# Designing a minibinder against a DUF2833 domain-containing protein

Sequence of the target, a DUF2833 domain-containing protein: MPQVRLSQAEDCVSLAGQLRSADLKELQAHGVTPEKALTVGYEASTPCYTIEHEGEPVAMFGVSPLTVGVPKQTGAVWLLGSDRIKDIRTRFLRESRQWLEEISKPYALLANVVHEENALHIRWLQFLGFTFVRKVSPFIEFARIS

Sequence of the starting minibinder: EELTFEEKFNIVRDFFNFFKYKMPPSARKHFRFELRTEGDEIYLKISDDEETEIFRASQEEFWSFLRELLRLLWRRNR

Structure prediction before any mutation:
């Protein structure tokens, strides 16, 4: 049974070695390592959550304010996960809109970029009602009013 | 909790600045924006080498303006 909980620092190390290949490709395009990306996201986000399944982190997600200490305005929403997400796909989709509403509460606008080849994330963003605002290869910019 | 005019302005500023600097340096070219206040309105001009678009929105129009802006950006850049 998957559970969502506030992230802990050790989740970053546990998940970093297990990221799905499309997420790794996206991070490579940004020039960051998996552990660095997860650690920075964890440290900068208000909030940051871990999805746990069968005792293992399978994803981390959250929102980082674009101006430190000013979450009221715009936040960079993100999610990084392992292939284990497929084992909880139905529950994840069912609950993802509720969790999006929860993490968006401190922010007026959520935005970020997604790699054009990260089909799973693109489908999730579409399902969650994000607008794709510009394509600048290899990235697609997206946003959603909270 | 209602946003102030300054906060609404900052949302637009931060949005465009975020995407300007999120891209690799080679992808940052050819995009320009001009954002300022004109009285009680937000003025936004977006341009590239061939096209220019201007948006004006009062504080009361902010959320409809933001939705319109996001939709138009997708259409312009497809």
């Amino acid at each position: 049974m998957p559970q969502v909980r506030l992230s802990q620092a050790e989740d970053c190390v546990s998940l970093a070695g297990q990221l799905r290949s499309a997420d790794l490709k996206e991070l490579q395009a940004h020039g960051v390592t998996p552990e660095k990306a997860l650690t920075v996201g964890y440290e900068a986000s208000t909030p940051c959550y871990t999805i746990e399944h069968e005792g293992e982190p399978v994803a981390m997600f959250g929102v980082s304010p674009l101006t430190v200490g000013v979450p009221k305005q715009t936040g960079a929403v993100w999610l990084l996960g392992s292939d284990r997400i497929k084992d909880i796909r139905t529950r994840f989709l069912r609950e993802s809109r509720q969790w999006l509403e929860e993490i968006s509460k401190p922010y007026a606008l959520l935005a970020n970029v997604v790699h054009e080849e990260n089909a799973l994330h693109i489908r999730w963003l579409q399902f969650l009602g994000f607008t794709f605002v510009r394509k600048v290869s290899p990235f697609i910019e997206f946003a959603r009013i909270s | 909790e209602e946003l102030t005019f300054e906060e609404k302005f900052n949302i637009v500023r931060d949005f465009f600045n975020f995407f300007k600097y999120k891209m690799p340096p080679s992808a940052r070219k050819h995009f320009r924006f001009e954002l300022r206040t004109e009285g009680d309105e937000i003025y936004l001009k977006i341009s590239d080498d061939e096209e220019t678009e201007i948006f004006r929105a009062s504080q009361e129009e902010f959320w409809s303006f933001l939705r319109e802006l996001l939709r138009l950006l997708w259409r312009r850049n497809r």

All the structures and binding effects described here were computed, and none was measured.

## Step 1: F15R

Phe15, in the binder's first helix, lay against the target's Leu109 and Ala111. Introduced into the binder, F15R gave a predicted affinity that was severely compromised, and the starting design remained the running best. The variant could not be placed on the target with confidence. Arginine probably brought a charge onto a nonpolar patch that had no way of compensating for it.

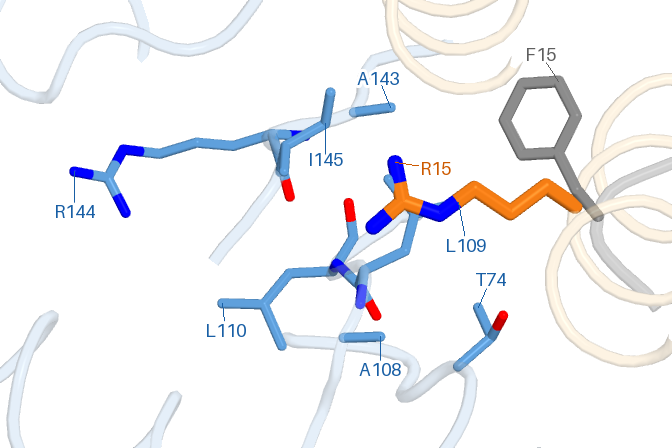
F15R laid onto the earlier design's pose near Leu109 and Ala143, with the old side chain gray, the new one orange and target residues blue. These views use one predicted model apiece and draw its polar contacts as dashes; the discussion ignores those that don't recur across predictions.

## Step 2: F19P

One turn along the helix, the binder's Phe19 touched the target's Ala111, Asn112, Val113 and Glu141. With F19P introduced, binding was expected to weaken, and no reliable binding mode emerged. Proline lacks the amide hydrogen that a helix needs, so it may have distorted the backbone as well as removing much of the nonpolar side chain.

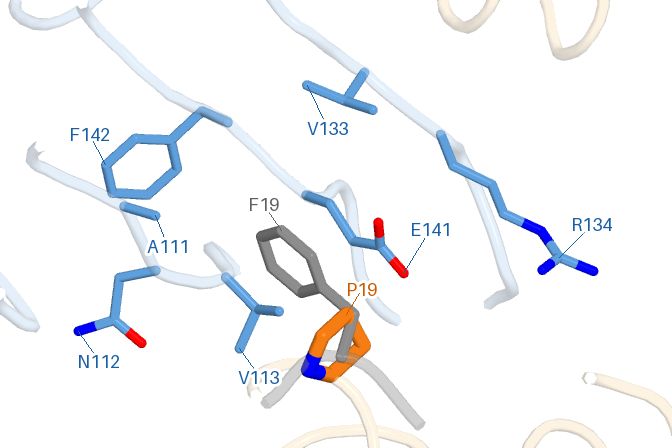
F19P with the target's Ala111, Asn112, Val113 and Glu141.

## Step 3: L66Y

The binder's Leu66, in the third helix, rested on the target's Ile145. Versus the running best, the L66Y variant was predicted to be much the weaker binder. Its position on the target was uncertain. I suspect that a rigid ring tipped with a hydroxyl was hard to accommodate in a space that suited leucine.

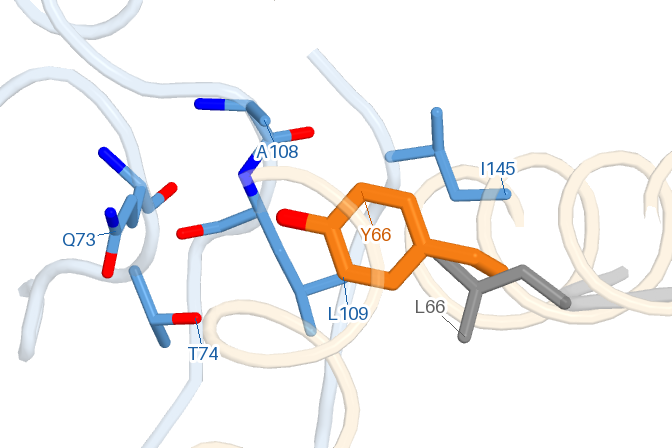
L66Y laid onto the earlier design's pose, near the target's Ala108, Leu109 and Ile145.

## Step 4: L66M

The same leucine, with its contact to the target's Ile145, was next exchanged for methionine. L66M gave a computed affinity that was compromised, though less badly than with tyrosine. Again there was no trustworthy model of the complex. Since methionine is also nonpolar and similar in size, the site seemed to depend on leucine's compact, branched shape.

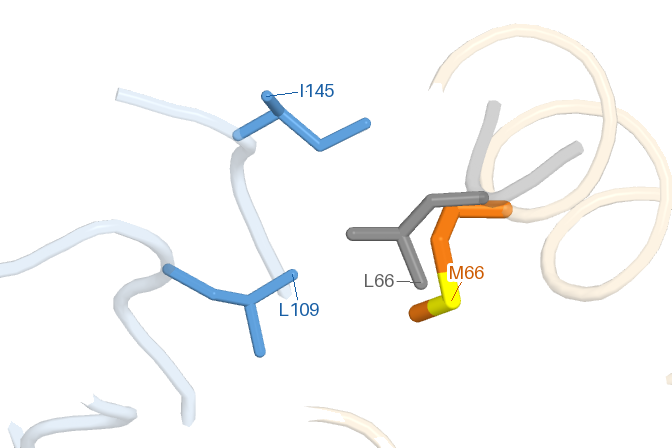
L66M beside the target's Leu109 and Ile145.

## Step 5: R67F

The binder's neighboring Arg67 also leaned on the target's Ile145. When R67F was introduced, modelled binding weakened sharply, and the binder had no well-defined placement. A ring beside isoleucine looks reasonable, so the contacts did not explain this. Possibly arginine suited a partly exposed site, offering its aliphatic stem to the target and its charge to water.

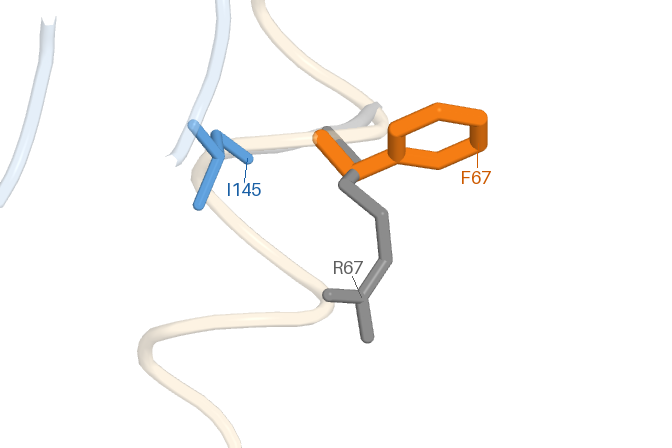
R67F beside the target's Ile145.

## Step 6: E1Q

Glu1, at the binder's N-terminus, lay against the target's Lys72 and formed a salt bridge with it. The E1Q variant was predicted to bind about as well as the running best, and was not carried forward. Gln1 made no persistent contact with the target, while the binder's Phe15 picked up the target's Val133. The salt bridge was probably worth little, as is common for an ion pair at a mobile chain end.

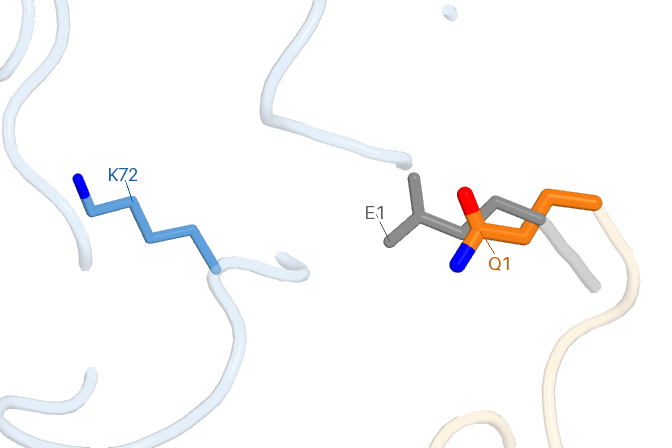
E1Q with the target's Lys72.

## Step 7: N10Q

Asn10, in the binder's first helix, only grazed the target's Gln73. Introduced into the binder, N10Q compromised the predicted affinity, and the complex could no longer be modelled with confidence. The replacement kept the amide and added just a methylene, and so marginal a contact offered no clear reason for the loss.

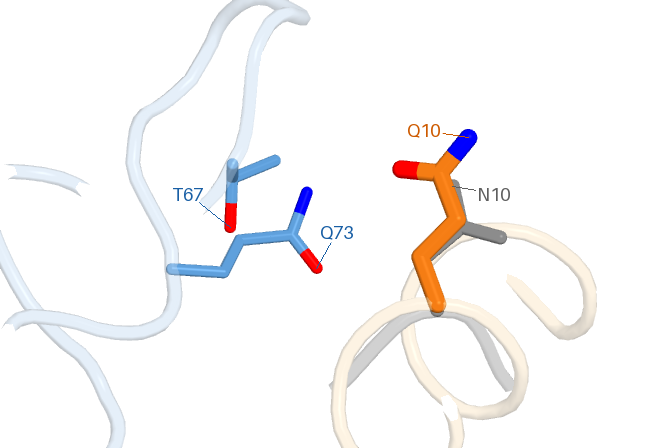
N10Q near the target's Thr67 and Gln73.

## Step 8: L70F

Leu70, in the binder's third helix, sat on the target's Val133, Ala143 and Ile145. With L70F introduced, binding was predicted to improve greatly, and this variant became the running best.

Phe70 kept Val133 and Ala143 and reached Leu109 in place of Ile145. Elsewhere, the binder's Phe15 gained the target's Val133, Trp74 gained Ile140, and Asn77 formed a backbone-to-backbone hydrogen bond with Lys135. The binder's Ile11 lost the target's Gln73 and Ala108. Alanine's small side chain leaves room on a strand surface, and the larger ring probably filled that space above Ala143, settling the end of the helix against the target.

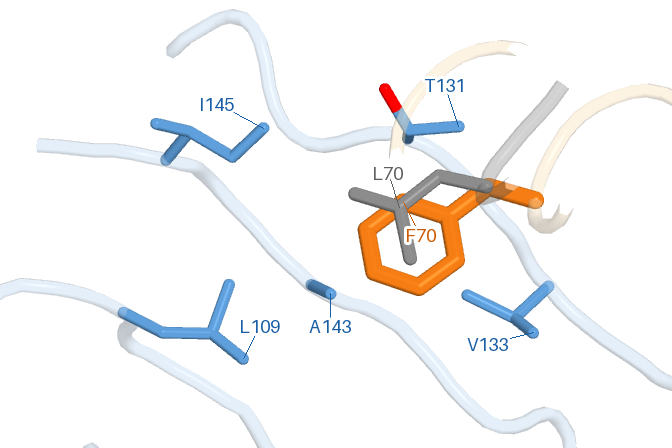
L70F among the target's Leu109, Val133, Ala143 and Ile145.

## Step 9: L3F

Leu3, in the binder's N-terminal loop, touched the target's Lys72. Versus the running best, now carrying L70F, the L3F variant was probably the weaker binder by prediction. Phe3 held on to Lys72 and added the target's Ala108, which the binder's Ile11 also regained. These extra contacts did not account for the decline, and they showed that touching more of the target need not help.

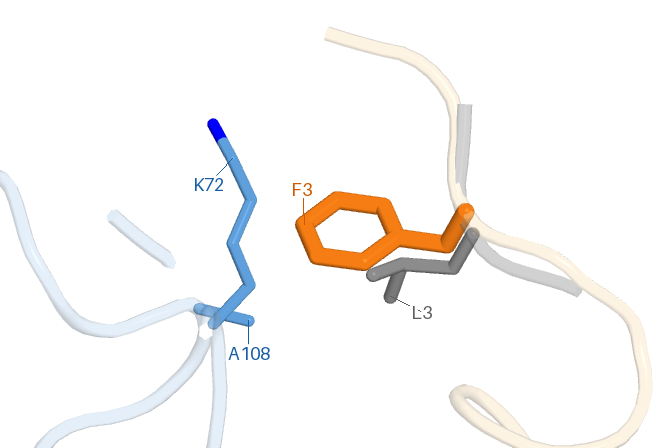
L3F with the target's Lys72 and Ala108.

## Step 10: F19Y

The binder's Phe19 still met the target's Ala111, Asn112, Val113 and Glu141. F19Y gave a modelled affinity that was heavily compromised. Tyr19 stayed against Ala111, Val113 and Glu141 and hydrogen-bonded to the backbone of the target's Asn112 and Phe142. Those bonds may not have repaid the cost of stripping water from the hydroxyl, or the longer side chain may have crowded an already tight site.

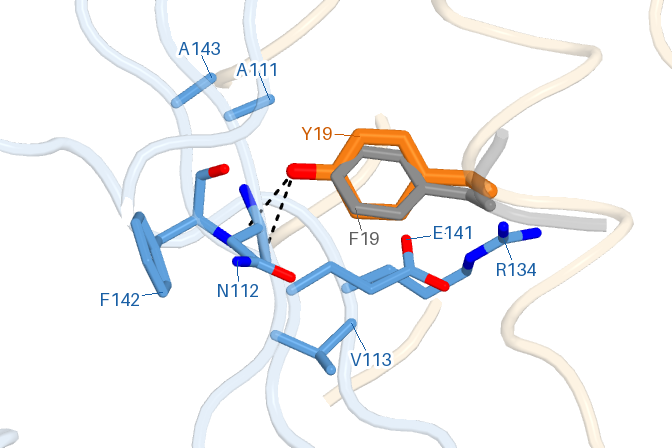
F19Y with the target's Ala111, Asn112, Val113, Glu141 and Phe142.

## Step 11: E7L

Glu7, in the binder's first helix, had paired with the target's Lys72 in the starting design, but in the running best it only brushed Pro71. Once E7L was introduced, binding was expected to weaken considerably. Leu7 made only glancing contact with the target's Val70 and Pro71, and the binder's Phe19 lost the target's Ala111. The leucine seemed to be left largely exposed, where glutamate would be more comfortable, although the contacts hardly explained so large an effect.

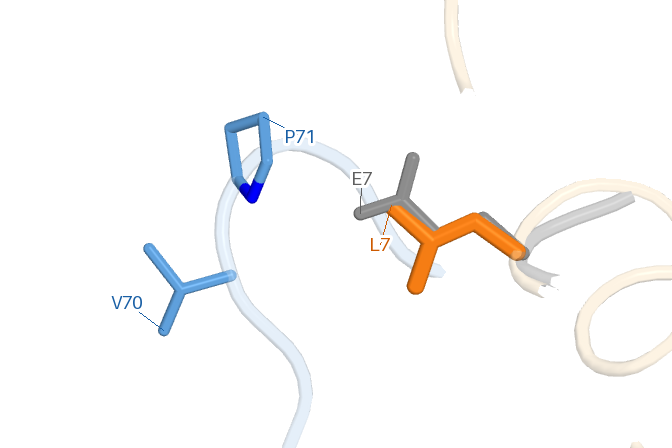
E7L near the target's Val70 and Pro71.

## Step 12: F70D

The binder's Phe70 covered the target's Leu109, Val133 and Ala143. Against the running best, the F70D variant was predicted to be a far weaker binder, and it had no dependable docking position. Aspartate is short and charged, so it presumably left the nonpolar patch unfilled and resisted burial. This fitted the order at this position, with phenylalanine ahead of leucine and aspartate well behind phenylalanine.

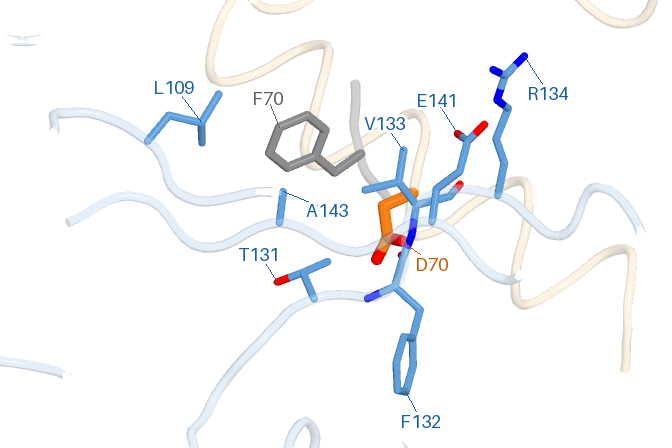
F70D laid onto the earlier design's pose, near the target's Leu109, Val133 and Ala143.

## Step 13: P24Y

Pro24, in the loop after the binder's first helix, skimmed the target's Val136, Ser137 and Pro138. Introduced into the binder, P24Y gave a greatly reduced computed affinity. Tyr24 settled against Val136, and the binder's Met23 gained the target's Val113. Proline restricts the backbone, and its contribution to the shape of the loop may have outweighed these new contacts.

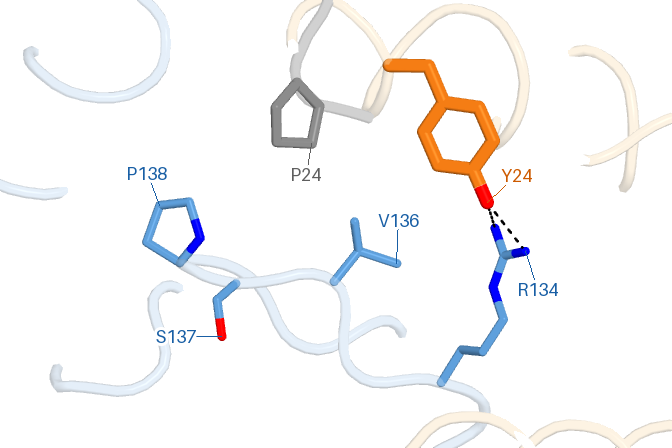
P24Y near the target's Val136, Ser137 and Pro138.

## Step 14: F31M

The binder's Phe31, also in a loop, lay against the target's Arg134. With F31M introduced, binding was predicted to weaken. Met31 still touched Arg134, while the binder's Met23 gained the target's Glu141 and Pro24 gained Phe139. A flat aromatic face can stack on arginine and interact with its charge, and a flexible methionine was probably a poorer substitute.

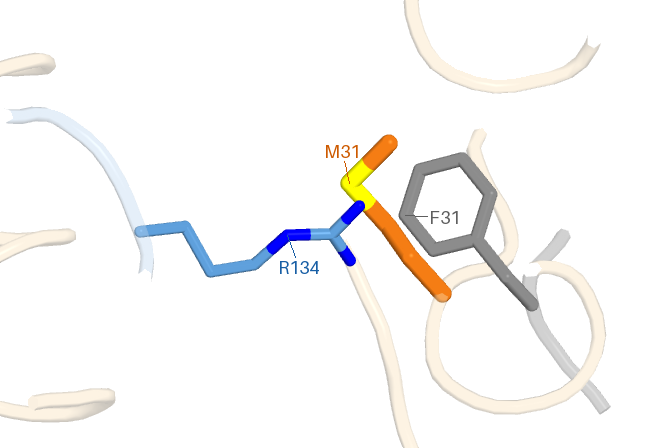
F31M beside the target's Arg134.

## Step 15: Y21E

Tyr21, in the binder's first helix, had no lasting contact with the target. Versus the running best, the Y21E variant was expected to bind much more weakly. No convincing arrangement of the complex was found. Interface contacts could not explain this, but the tyrosine may have supported the binder's own fold, or the added negative charge may have been unfavorable.

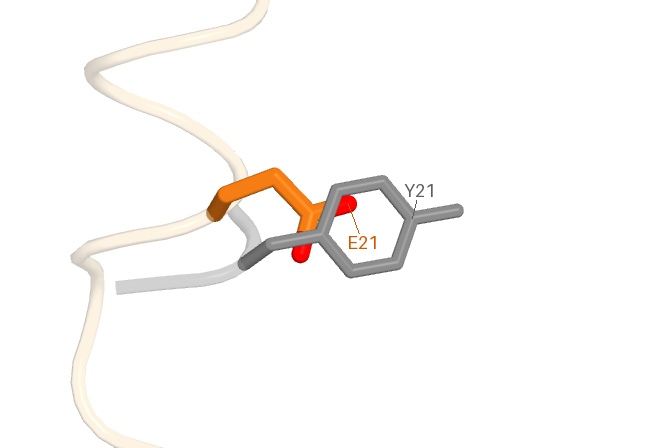
Y21E laid onto the earlier design's pose, with no target residue close enough to be drawn.

## Step 16: F19L

The binder's Phe19 remained in contact with the target's Ala111, Asn112, Val113 and Glu141. F19L gave a predicted affinity that was improved, and the variant became the running best.

Leu19 retained only Glu141. However, the binder's Phe15 gained the target's Ala143, and Ile11 recovered Gln73 and formed a hydrogen bond to Thr74 involving the backbone. A smaller side chain probably let the first helix seat more closely. That reading agreed with the other replacements here, since tyrosine added bulk and proline threatened the helix, whereas leucine reduced bulk and suits a helix well.

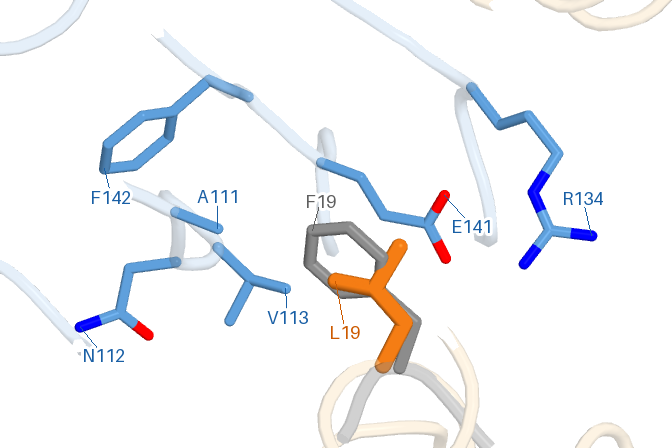
F19L with the target's Ala111, Asn112, Val113 and Glu141.

## The resulting design

The best design overall was F19L + L70F. It had a confidently modelled interface and was predicted to bind far better than the starting design.

Its sequence was: EELTFEEKFNIVRDFFNFLKYKMPPSARKHFRFELRTEGDEIYLKISDDEETEIFRASQEEFWSFLRELFRLLWRRNR

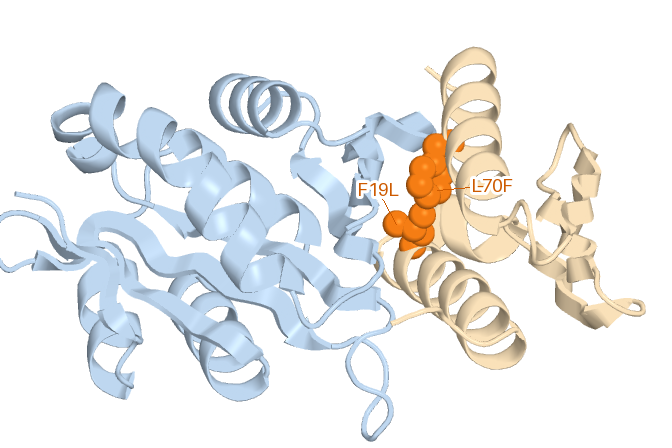
The whole final complex, with the target pale blue, the binder pale orange and the side chains changed by F19L + L70F as orange spheres.

## What this target wants from a binder

The predictions favored nonpolar side chains from the first and third helices, fitted to the target's strand surface around Leu109, Ala111, Val133, Ala143 and Ile145. At its center, the binder's positions 15 and 70 did best with phenylalanine, both meeting Leu109, Val133 and Ala143. Beside them, leucine was preferred at 19 and 66, and arginine at 67. In the binder's loops, the predictions favored proline at 24 and an aromatic ring at 31, against the target's Arg134.

The binder's Ile11, Asp14, Phe18, Trp63, Leu73, Trp74 and Asn77 also contributed to the modelled interface, with Trp74 and Asn77 hydrogen-bonding to the backbone of the target's Val133 and Lys135. None of these was varied, so their ideal side chains remained unknown.

The predictions argued against charge at binder positions 15 and 70, tyrosine at 19 or 66, and proline within the first helix at 19. They also favored leaving the binder's Leu3, Glu7, Asn10 and Tyr21 alone despite their sparse contacts, whereas the salt bridge from Glu1 appeared dispensable. A good fit on the central nonpolar patch seemed to matter more than added contacts around its rim.